Mutations in a nanobody against a carrier domain-containing protein

The target, a carrier domain-containing protein: MERNEVLEQLQGIFRSVLNEPELQLNFDMSTNDIDNWDSITNMTIISEIESRYGIHFKMRDIIKSKNVGDMCDVIIRNS

The starting nanobody, numbered sequentially rather than by an antibody scheme: QLQLQESGPGLVKPSETLSLTCTVSGGSIIEIGYSWGWIRQPPGKGLEWIGHIDFLGKTKYNPSLENRVTISVDTSKNQFSLKLSSVTAADTAVYYCARNPVRDRDPLGFDYRGQGTLVTVSS

Co-folded model of the target and the binder:
């Protein structure tokens, strides 16, 4: 599964969960780049990812994921 | 029971960096829905919000201070910190660390606060 393919799928999840239909997601974005992305909405985003890919984010994965790229890498590693 | 404790030097020279650490006990800094912040009270004045951070590293700073402030979190030590650069006598204050709900729009809407530590900026 390619990193760019995962990014495009995450963009859909982020747009839906954050109610940001125009959001253009990139690998370097962090919670500091998106106002509606906080610890509460992050939990919802993670839950959607887990459901869609059939994977589980450990707390360590959540803490270590500093940006969208890191999240993509967790998905690829566990898929 | 959640407790927050400030630590750091009580005296800082002008132009240097003020550095404080808040140690969280009786609770976890990685708890979802909270941010961890710094506030201060200069002598004879009201409380001033400095900024806050959550465990994901999301920060928000008081615009009047933002070019001099860095707040960091260390989840492994259950701690967060303040660095305020280029201090002057105007930065003399009692500094408090605090916990705020992330959805509370009041930057002074903390539900837990430390005892405070006096930091004096003096030659």
């Amino acid at each position: 599964m390619e990193r760019n393919e995962v990014l495009e799928q995450l963009q859909g999840i982020f747009r839906s969960v954050l109610n940001e239909p125009e959001l253009q997601l990139n690998f370097d974005m962090s919670t500091n780049d998106i106002d509606n992305w906080d610890s509460i909405t992050n939990m919802t985003i993670i839950s959607e990812i887990e459901s869609r890919y059939g994977i589980h984010f450990k707390m360590r994965d959540i803490i270590k994921s500093k940006n969208v790229g890191d999240m993509c890498d967790v998905i690829i590693r566990n898929s | 029971q959640l407790q927050l404790q400030e630590s750091g030097p009580g005296l800082v020279k002008p132009s240097e960096t003020l550095s404080l650490t808040c140690t969280v006990s009786g609770g976890s800094i990685i708890e979802i829905g909270y941010s961890w912040g710094w506030i201060r009270q200069p002598p004879g004045k009201g409380l001033e919000w400095i900024g806050h951070i959550d465990f994901l590293g999301k920060t928000k700073y008081n615009p009047s201070l933002e070019n001099r402030v860095t707040i960091s979190v260390d989840t492994s030590k259950n701690q967060f910190s303040l660095k305020l650069s280029s201090v002057t006598a105007a930065d003399t204050a009692v500094y408090y660390c605090a916990r705020n709900p992330v959805r509370d729009r009041d930057p002074l809407g903390f539900d837990y606060r430390g005892q405070g530590t006096l930091v004096t900026v003096s030659s």

All structures and binding effects described here were computed, and none was measured.

Trial 1. L56I, in CDR2 of the starting design, was expected to hurt badly. The leucine had rested against target T31, S39 and N42, and with isoleucine there the nanobody could not be placed reliably. Moving the branch closer to the backbone may have spoiled the fit of the loop in this sequence, but there were no new contacts to confirm that. The starting design remained the parent.

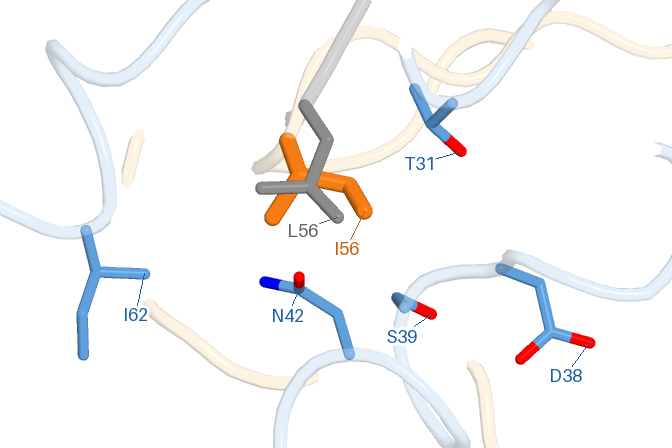
L56I beside target T31, D38, S39, N42 and I62, with the old side chain in gray, the new one in orange and target residues in blue. Each close-up shows one of several predicted models, with close polar atoms joined by dashes; some don't hold up in repeat predictions, and the text doesn't count them.

Trial 2. G33L, in CDR1, was expected to help a great deal. The glycine had offered only a backbone hydrogen bond to target S39, whereas the leucine lay against target I40. The backbone of binder I32 took over the bond to S39, although I32 stopped packing on that serine and binder I30 left target M59. Covering a hydrophobic side chain while keeping the serine bonded probably outweighed those losses. This variant became the parent.

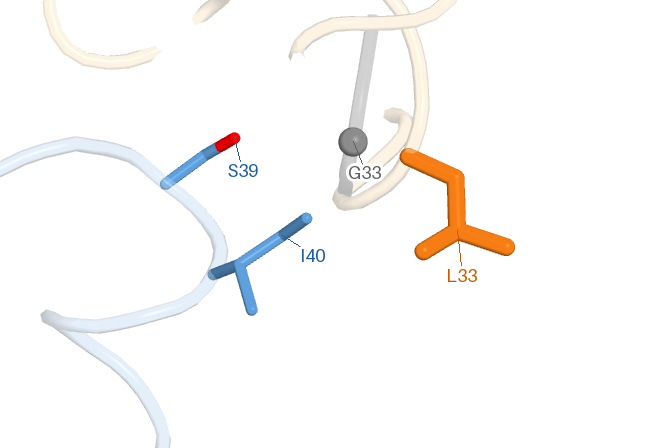
G33L with target S39 and I40.

Trial 3. The CDR2 mutation G57N was expected to help. Both glycine and asparagine bonded to target N32 through the backbone, so the new side chain added no evident contact. Its neighbour L56, however, gained packing against target I62, which suggested an indirect effect on how the loop sat. N57 was carried forward with L33.

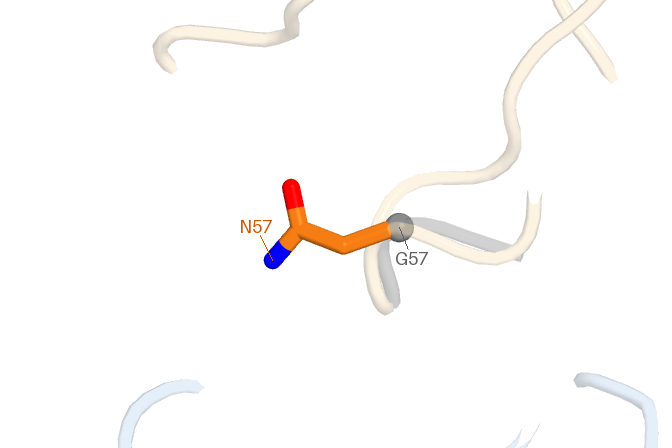
G57N, with no target residue near enough to be drawn.

Trial 4. Together, L33V/F55L/N57S/T59S in CDR1 and CDR2 were expected to hurt considerably. The shorter V33 no longer reached target I40, and binder I32 lost that contact too. L55 only grazed target S39 and I63, where the phenylalanine ring had packed against I63. Both serines kept their backbone bonds to target N32, but the side-chain bond from binder T59 disappeared. Although binder L56 picked up target T31, thinner hydrophobic packing seemed a likely cost, with no single mutation isolated. The parent was kept.

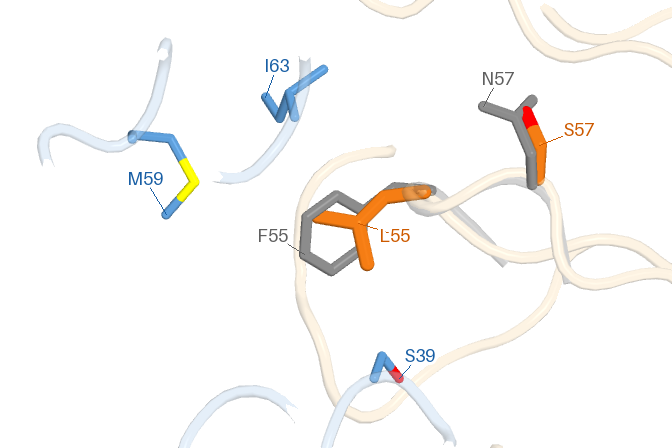
N57S and F55L with target S39, M59 and I63.

Trial 5. K58V, in CDR2, was expected to hurt severely. The lysine had hydrogen-bonded to the backbone of target T31, I34 and W37 while lying along T31, W37 and D38. The valine variant gave no trustworthy binding mode. A short, branched side chain has neither lysine's reach nor its amino group for engaging backbone carbonyls, which probably explained the loss. K58 stayed.

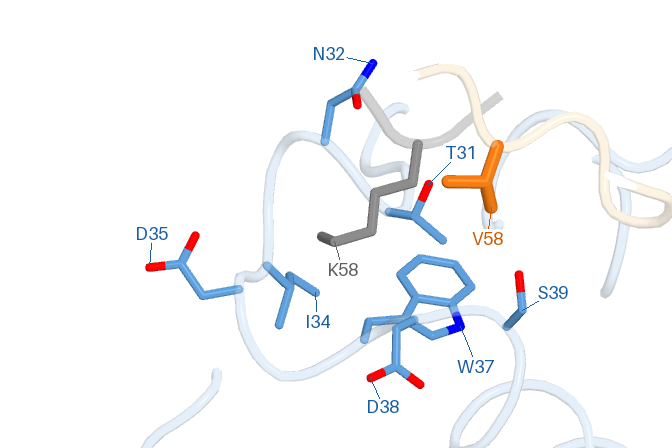
K58V with target T31, N32, I34, D35, W37, D38 and S39.

Trial 6. E31V/D54T/F55Y/L56P, spanning CDR1 and CDR2, was expected to hurt greatly. In the parent, E31 had no lasting contact and D54 only brushed target S39, but F55 sat on target I63 and L56 on target S39, N42 and I62. The variant's position on the target was uncertain. Proline could have removed leucine's packing and constrained the loop backbone, though the other mutations may have contributed. None was retained.

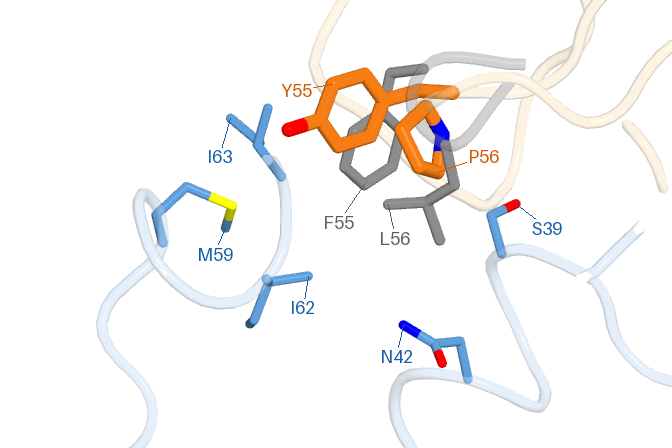
L56P and F55Y, laid onto the parent's pose, with target S39, N42, M59, I62 and I63.

Trial 7. L56I/P101G/R103H/D104R, which combined a CDR2 mutation with changes in CDR3, was expected to help. I56 kept the leucine's contacts with target S39 and N42 and exchanged I62 for T31 and D38. Nearby, binder D54 settled against target S39, hydrogen-bonding to both its backbone and its side chain. H103 replaced the arginine's salt bridge to target D38 with a hydrogen bond and stayed on target I40, while positions 101 and 104 had no stable contact before or after. L56I alone had been expected to hurt in trial 1, so its effect apparently depended on the surrounding sequence. The whole set passed into the new parent.

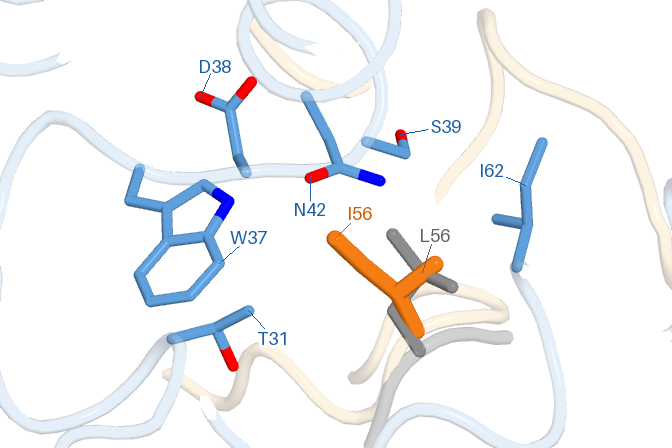
L56I with target T31, W37, D38, S39, N42 and I62.

Trial 8. Changing CDR1 and CDR3 with I30F/E31Q/V102K/H103F was expected to hurt substantially. F30 lost the isoleucine's packing on target M59 and I63, Q31 lost a marginal touch on target S39, and K102 gave up the valine's place against target D38 and I40. F103 could not hydrogen-bond to D38 as histidine had, and it scarcely reached I40. Binder I32 and L33 also came off I40, and I56 left target T31. In return, binder R105 formed a salt bridge to target D38 and a hydrogen bond to S39, and binder F55 reached target I62. These gains apparently could not make up for so much lost packing, and the parent stood.

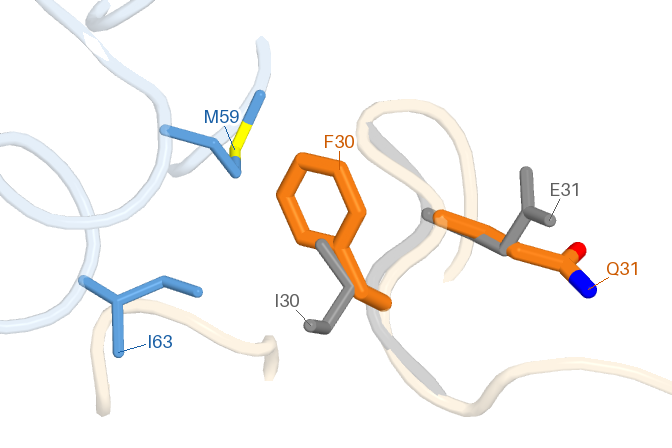
I30F and E31Q with target M59 and I63.

Trial 9. V102I, in CDR3, was expected to hurt. Isoleucine touched target D38 and I40 just as valine had, and binder H103 even added packing on D38. The contacts did not explain the result, and valine was kept.

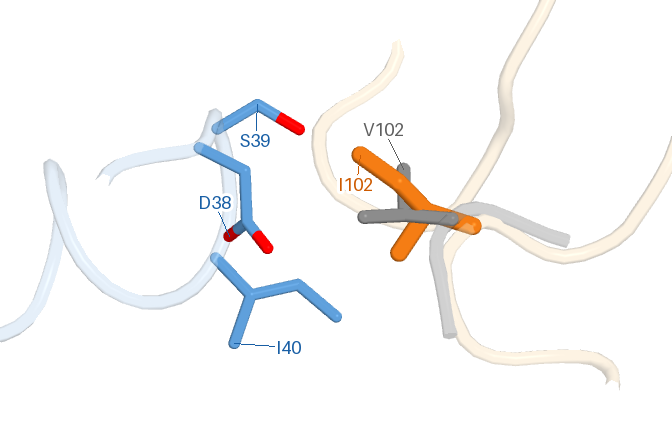
V102I with target D38, S39 and I40.

Trial 10. The CDR1 and CDR2 combination I30M/E31D/I32L/F55N was expected to hurt heavily. The parent's I30 and F55 had shared target M59 and I63, while its I32 covered target I40 and M43 and its E31 made little contact. No dependable complex emerged for the variant. Replacing an aromatic ring with a small polar amide while reshaping both isoleucines plausibly disrupted that hydrophobic cover, though the effects could not be separated. The parent was unchanged.

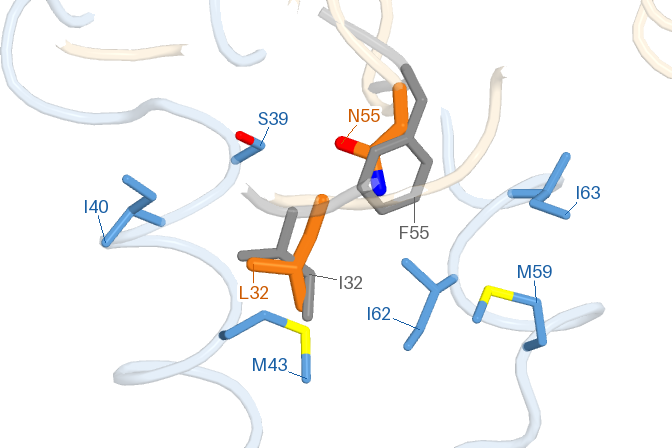
I32L and F55N with target S39, I40, M43, M59, I62 and I63.

Trial 11. I30L/L33G/N57G/H103Y touched every CDR and was expected to hurt badly. The parent had placed I30 on target M59 and I63, L33 on I40, N57 at N32, and H103 on D38 and I40, but the variant had no well-defined placement. Restoring both glycines undid the mutations of trials 2 and 3, a plausible part of the cost, although I30L and H103Y may have added to it. The set was dropped.

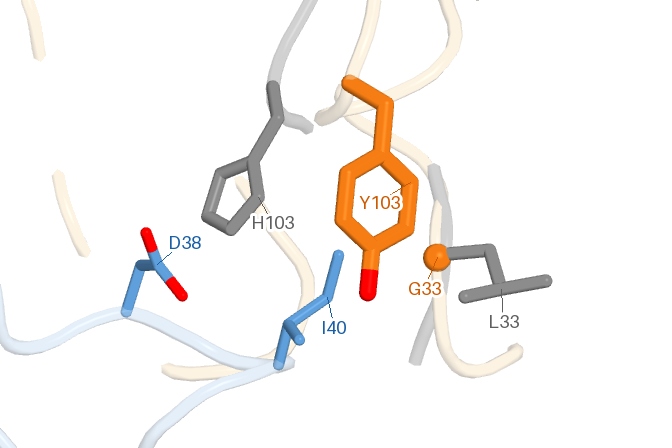
H103Y and L33G, laid onto the parent's pose, with target D38 and I40.

Trial 12. On its own, the CDR2 reversion I56L was expected to hurt. Leucine returned to target I62 and left T31 and D38, while keeping S39 and N42. Around it, binder D54 lost its bond to the side chain of target S39, F55 lost target M59, and K58 lost target N32. This isolated a predicted benefit of isoleucine in this parent, perhaps from seating its neighbours better, even though the starting sequence had favored leucine. I56 remained.

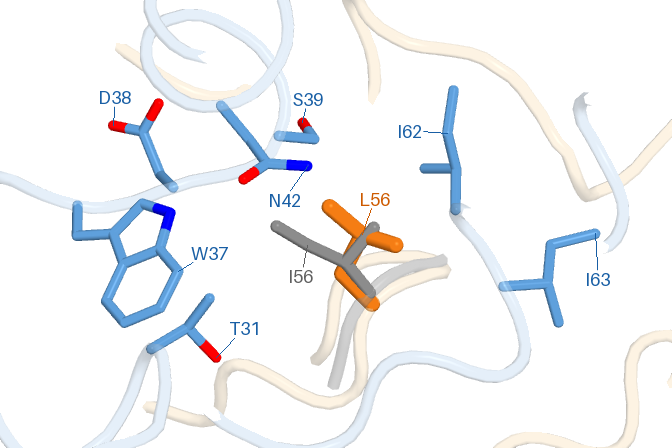
I56L with target T31, W37, D38, S39, N42, I62 and I63.

Trial 13. Spread across the CDRs, I30E/I56F/T59P/G109D was expected to hurt severely. The variant could not be positioned with confidence, so any explanation rested on the parent's contacts. Glutamate put a charge where I30 had met target M59 and I63, and phenylalanine added bulk where I56 had fitted against target T31, D38, S39 and N42. Proline lacked the hydroxyl and backbone NH of binder T59, which had bonded to target N32. G109 had made no persistent contact. Any of these changes could have mattered, and none was adopted.

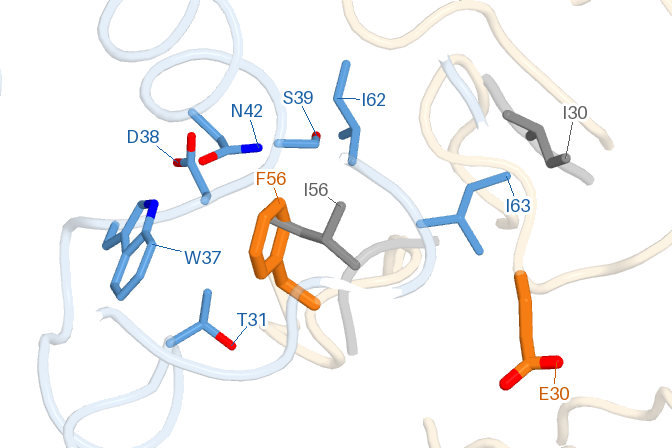
I56F and I30E with target T31, W37, D38, S39, N42, I62 and I63.

Trial 14. I29V/L33G/I56L/H103Y, again involving every CDR, was expected to hurt a great deal. No reliable binding mode was found. Binder I29 had not steadily touched the target, but L33G removed a side chain from target I40, and H103Y altered a partner of target D38 and I40. I56L had already been unfavorable alone. The costs may have accumulated, and the parent was retained.

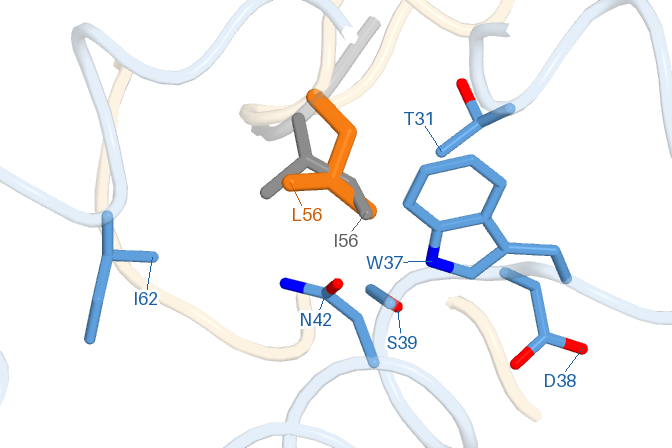
I56L with target T31, W37, D38, S39, N42 and I62.

Trial 15. K58V, now made in the parent carrying I56, was expected to hurt greatly. Here the lysine had bonded to the backbone of target T31, I34, D35 and W37 and lain against T31, N32, W37 and D38. As in trial 5, valine left the nanobody without a convincing placement. The same result in both backgrounds suggested that K58 anchored CDR2, and it was kept.

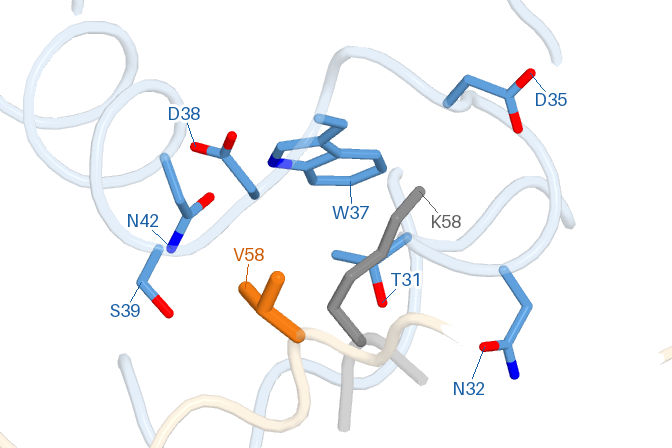
K58V with target T31, N32, D35, W37, D38, S39 and N42.

Trial 16. In CDR1, I30L was expected to hurt. Leucine held on to target I63 but lost M59, and binder F55 came away from I63 as well. Since the two side chains are isomers, shape rather than size probably let isoleucine share this patch with the ring. I30 stayed.

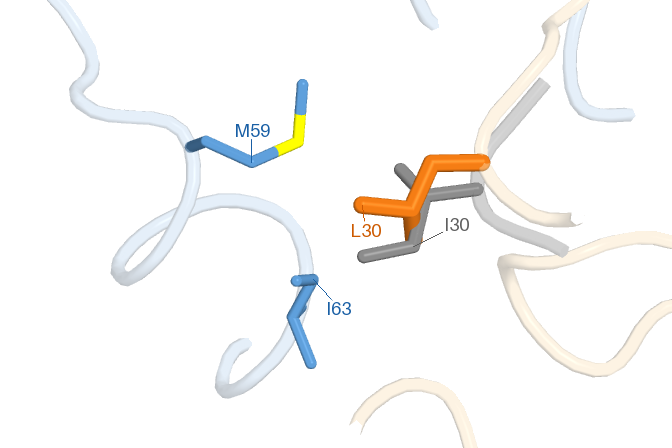
I30L with target M59 and I63.

The best design overall was the one from trial 7, carrying G33L/L56I/G57N/P101G/R103H/D104R. It was predicted to bind far better than the starting nanobody, and its interface was modelled with confidence.

Its sequence: QLQLQESGPGLVKPSETLSLTCTVSGGSIIEILYSWGWIRQPPGKGLEWIGHIDFINKTKYNPSLENRVTISVDTSKNQFSLKLSSVTAADTAVYYCARNGVHRRDPLGFDYRGQGTLVTVSS

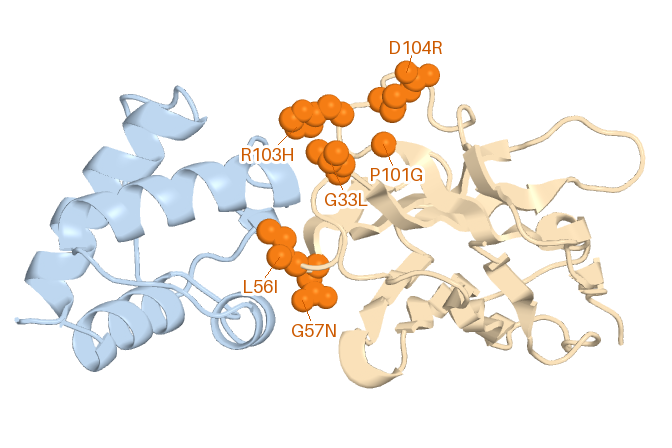
The whole final complex, with the target in pale blue, the binder in pale orange and the side chains that differ from the start as orange spheres.

The predictions favored a binder that covered the target's hydrophobic helical surfaces and hydrogen-bonded to the polar stretch beside them. Binder I30 and F55 supplied a beta-branched side chain and an aromatic ring for target M59 and I63. Binder I32, L33, V102 and H103 surrounded target I40, with leucine preferred to glycine at 33 and valine to isoleucine at 102. On the polar side, the clearest preference was for the long, hydrogen-bond-donating K58 against the target backbone from T31 to W37. It was accompanied by binder N57 and T59 bonding to target N32, D54 and the I32 backbone to target S39, and H103 to target D38. Position 56 suited a branched aliphatic residue, with isoleucine preferred only in the later background.

The predictions argued against valine at 58, and against combinations that uncovered target I40, put polar residues opposite target M59 and I63, or brought proline into CDR2. They also gave no reason to treat leucine, isoleucine and valine as interchangeable on this surface.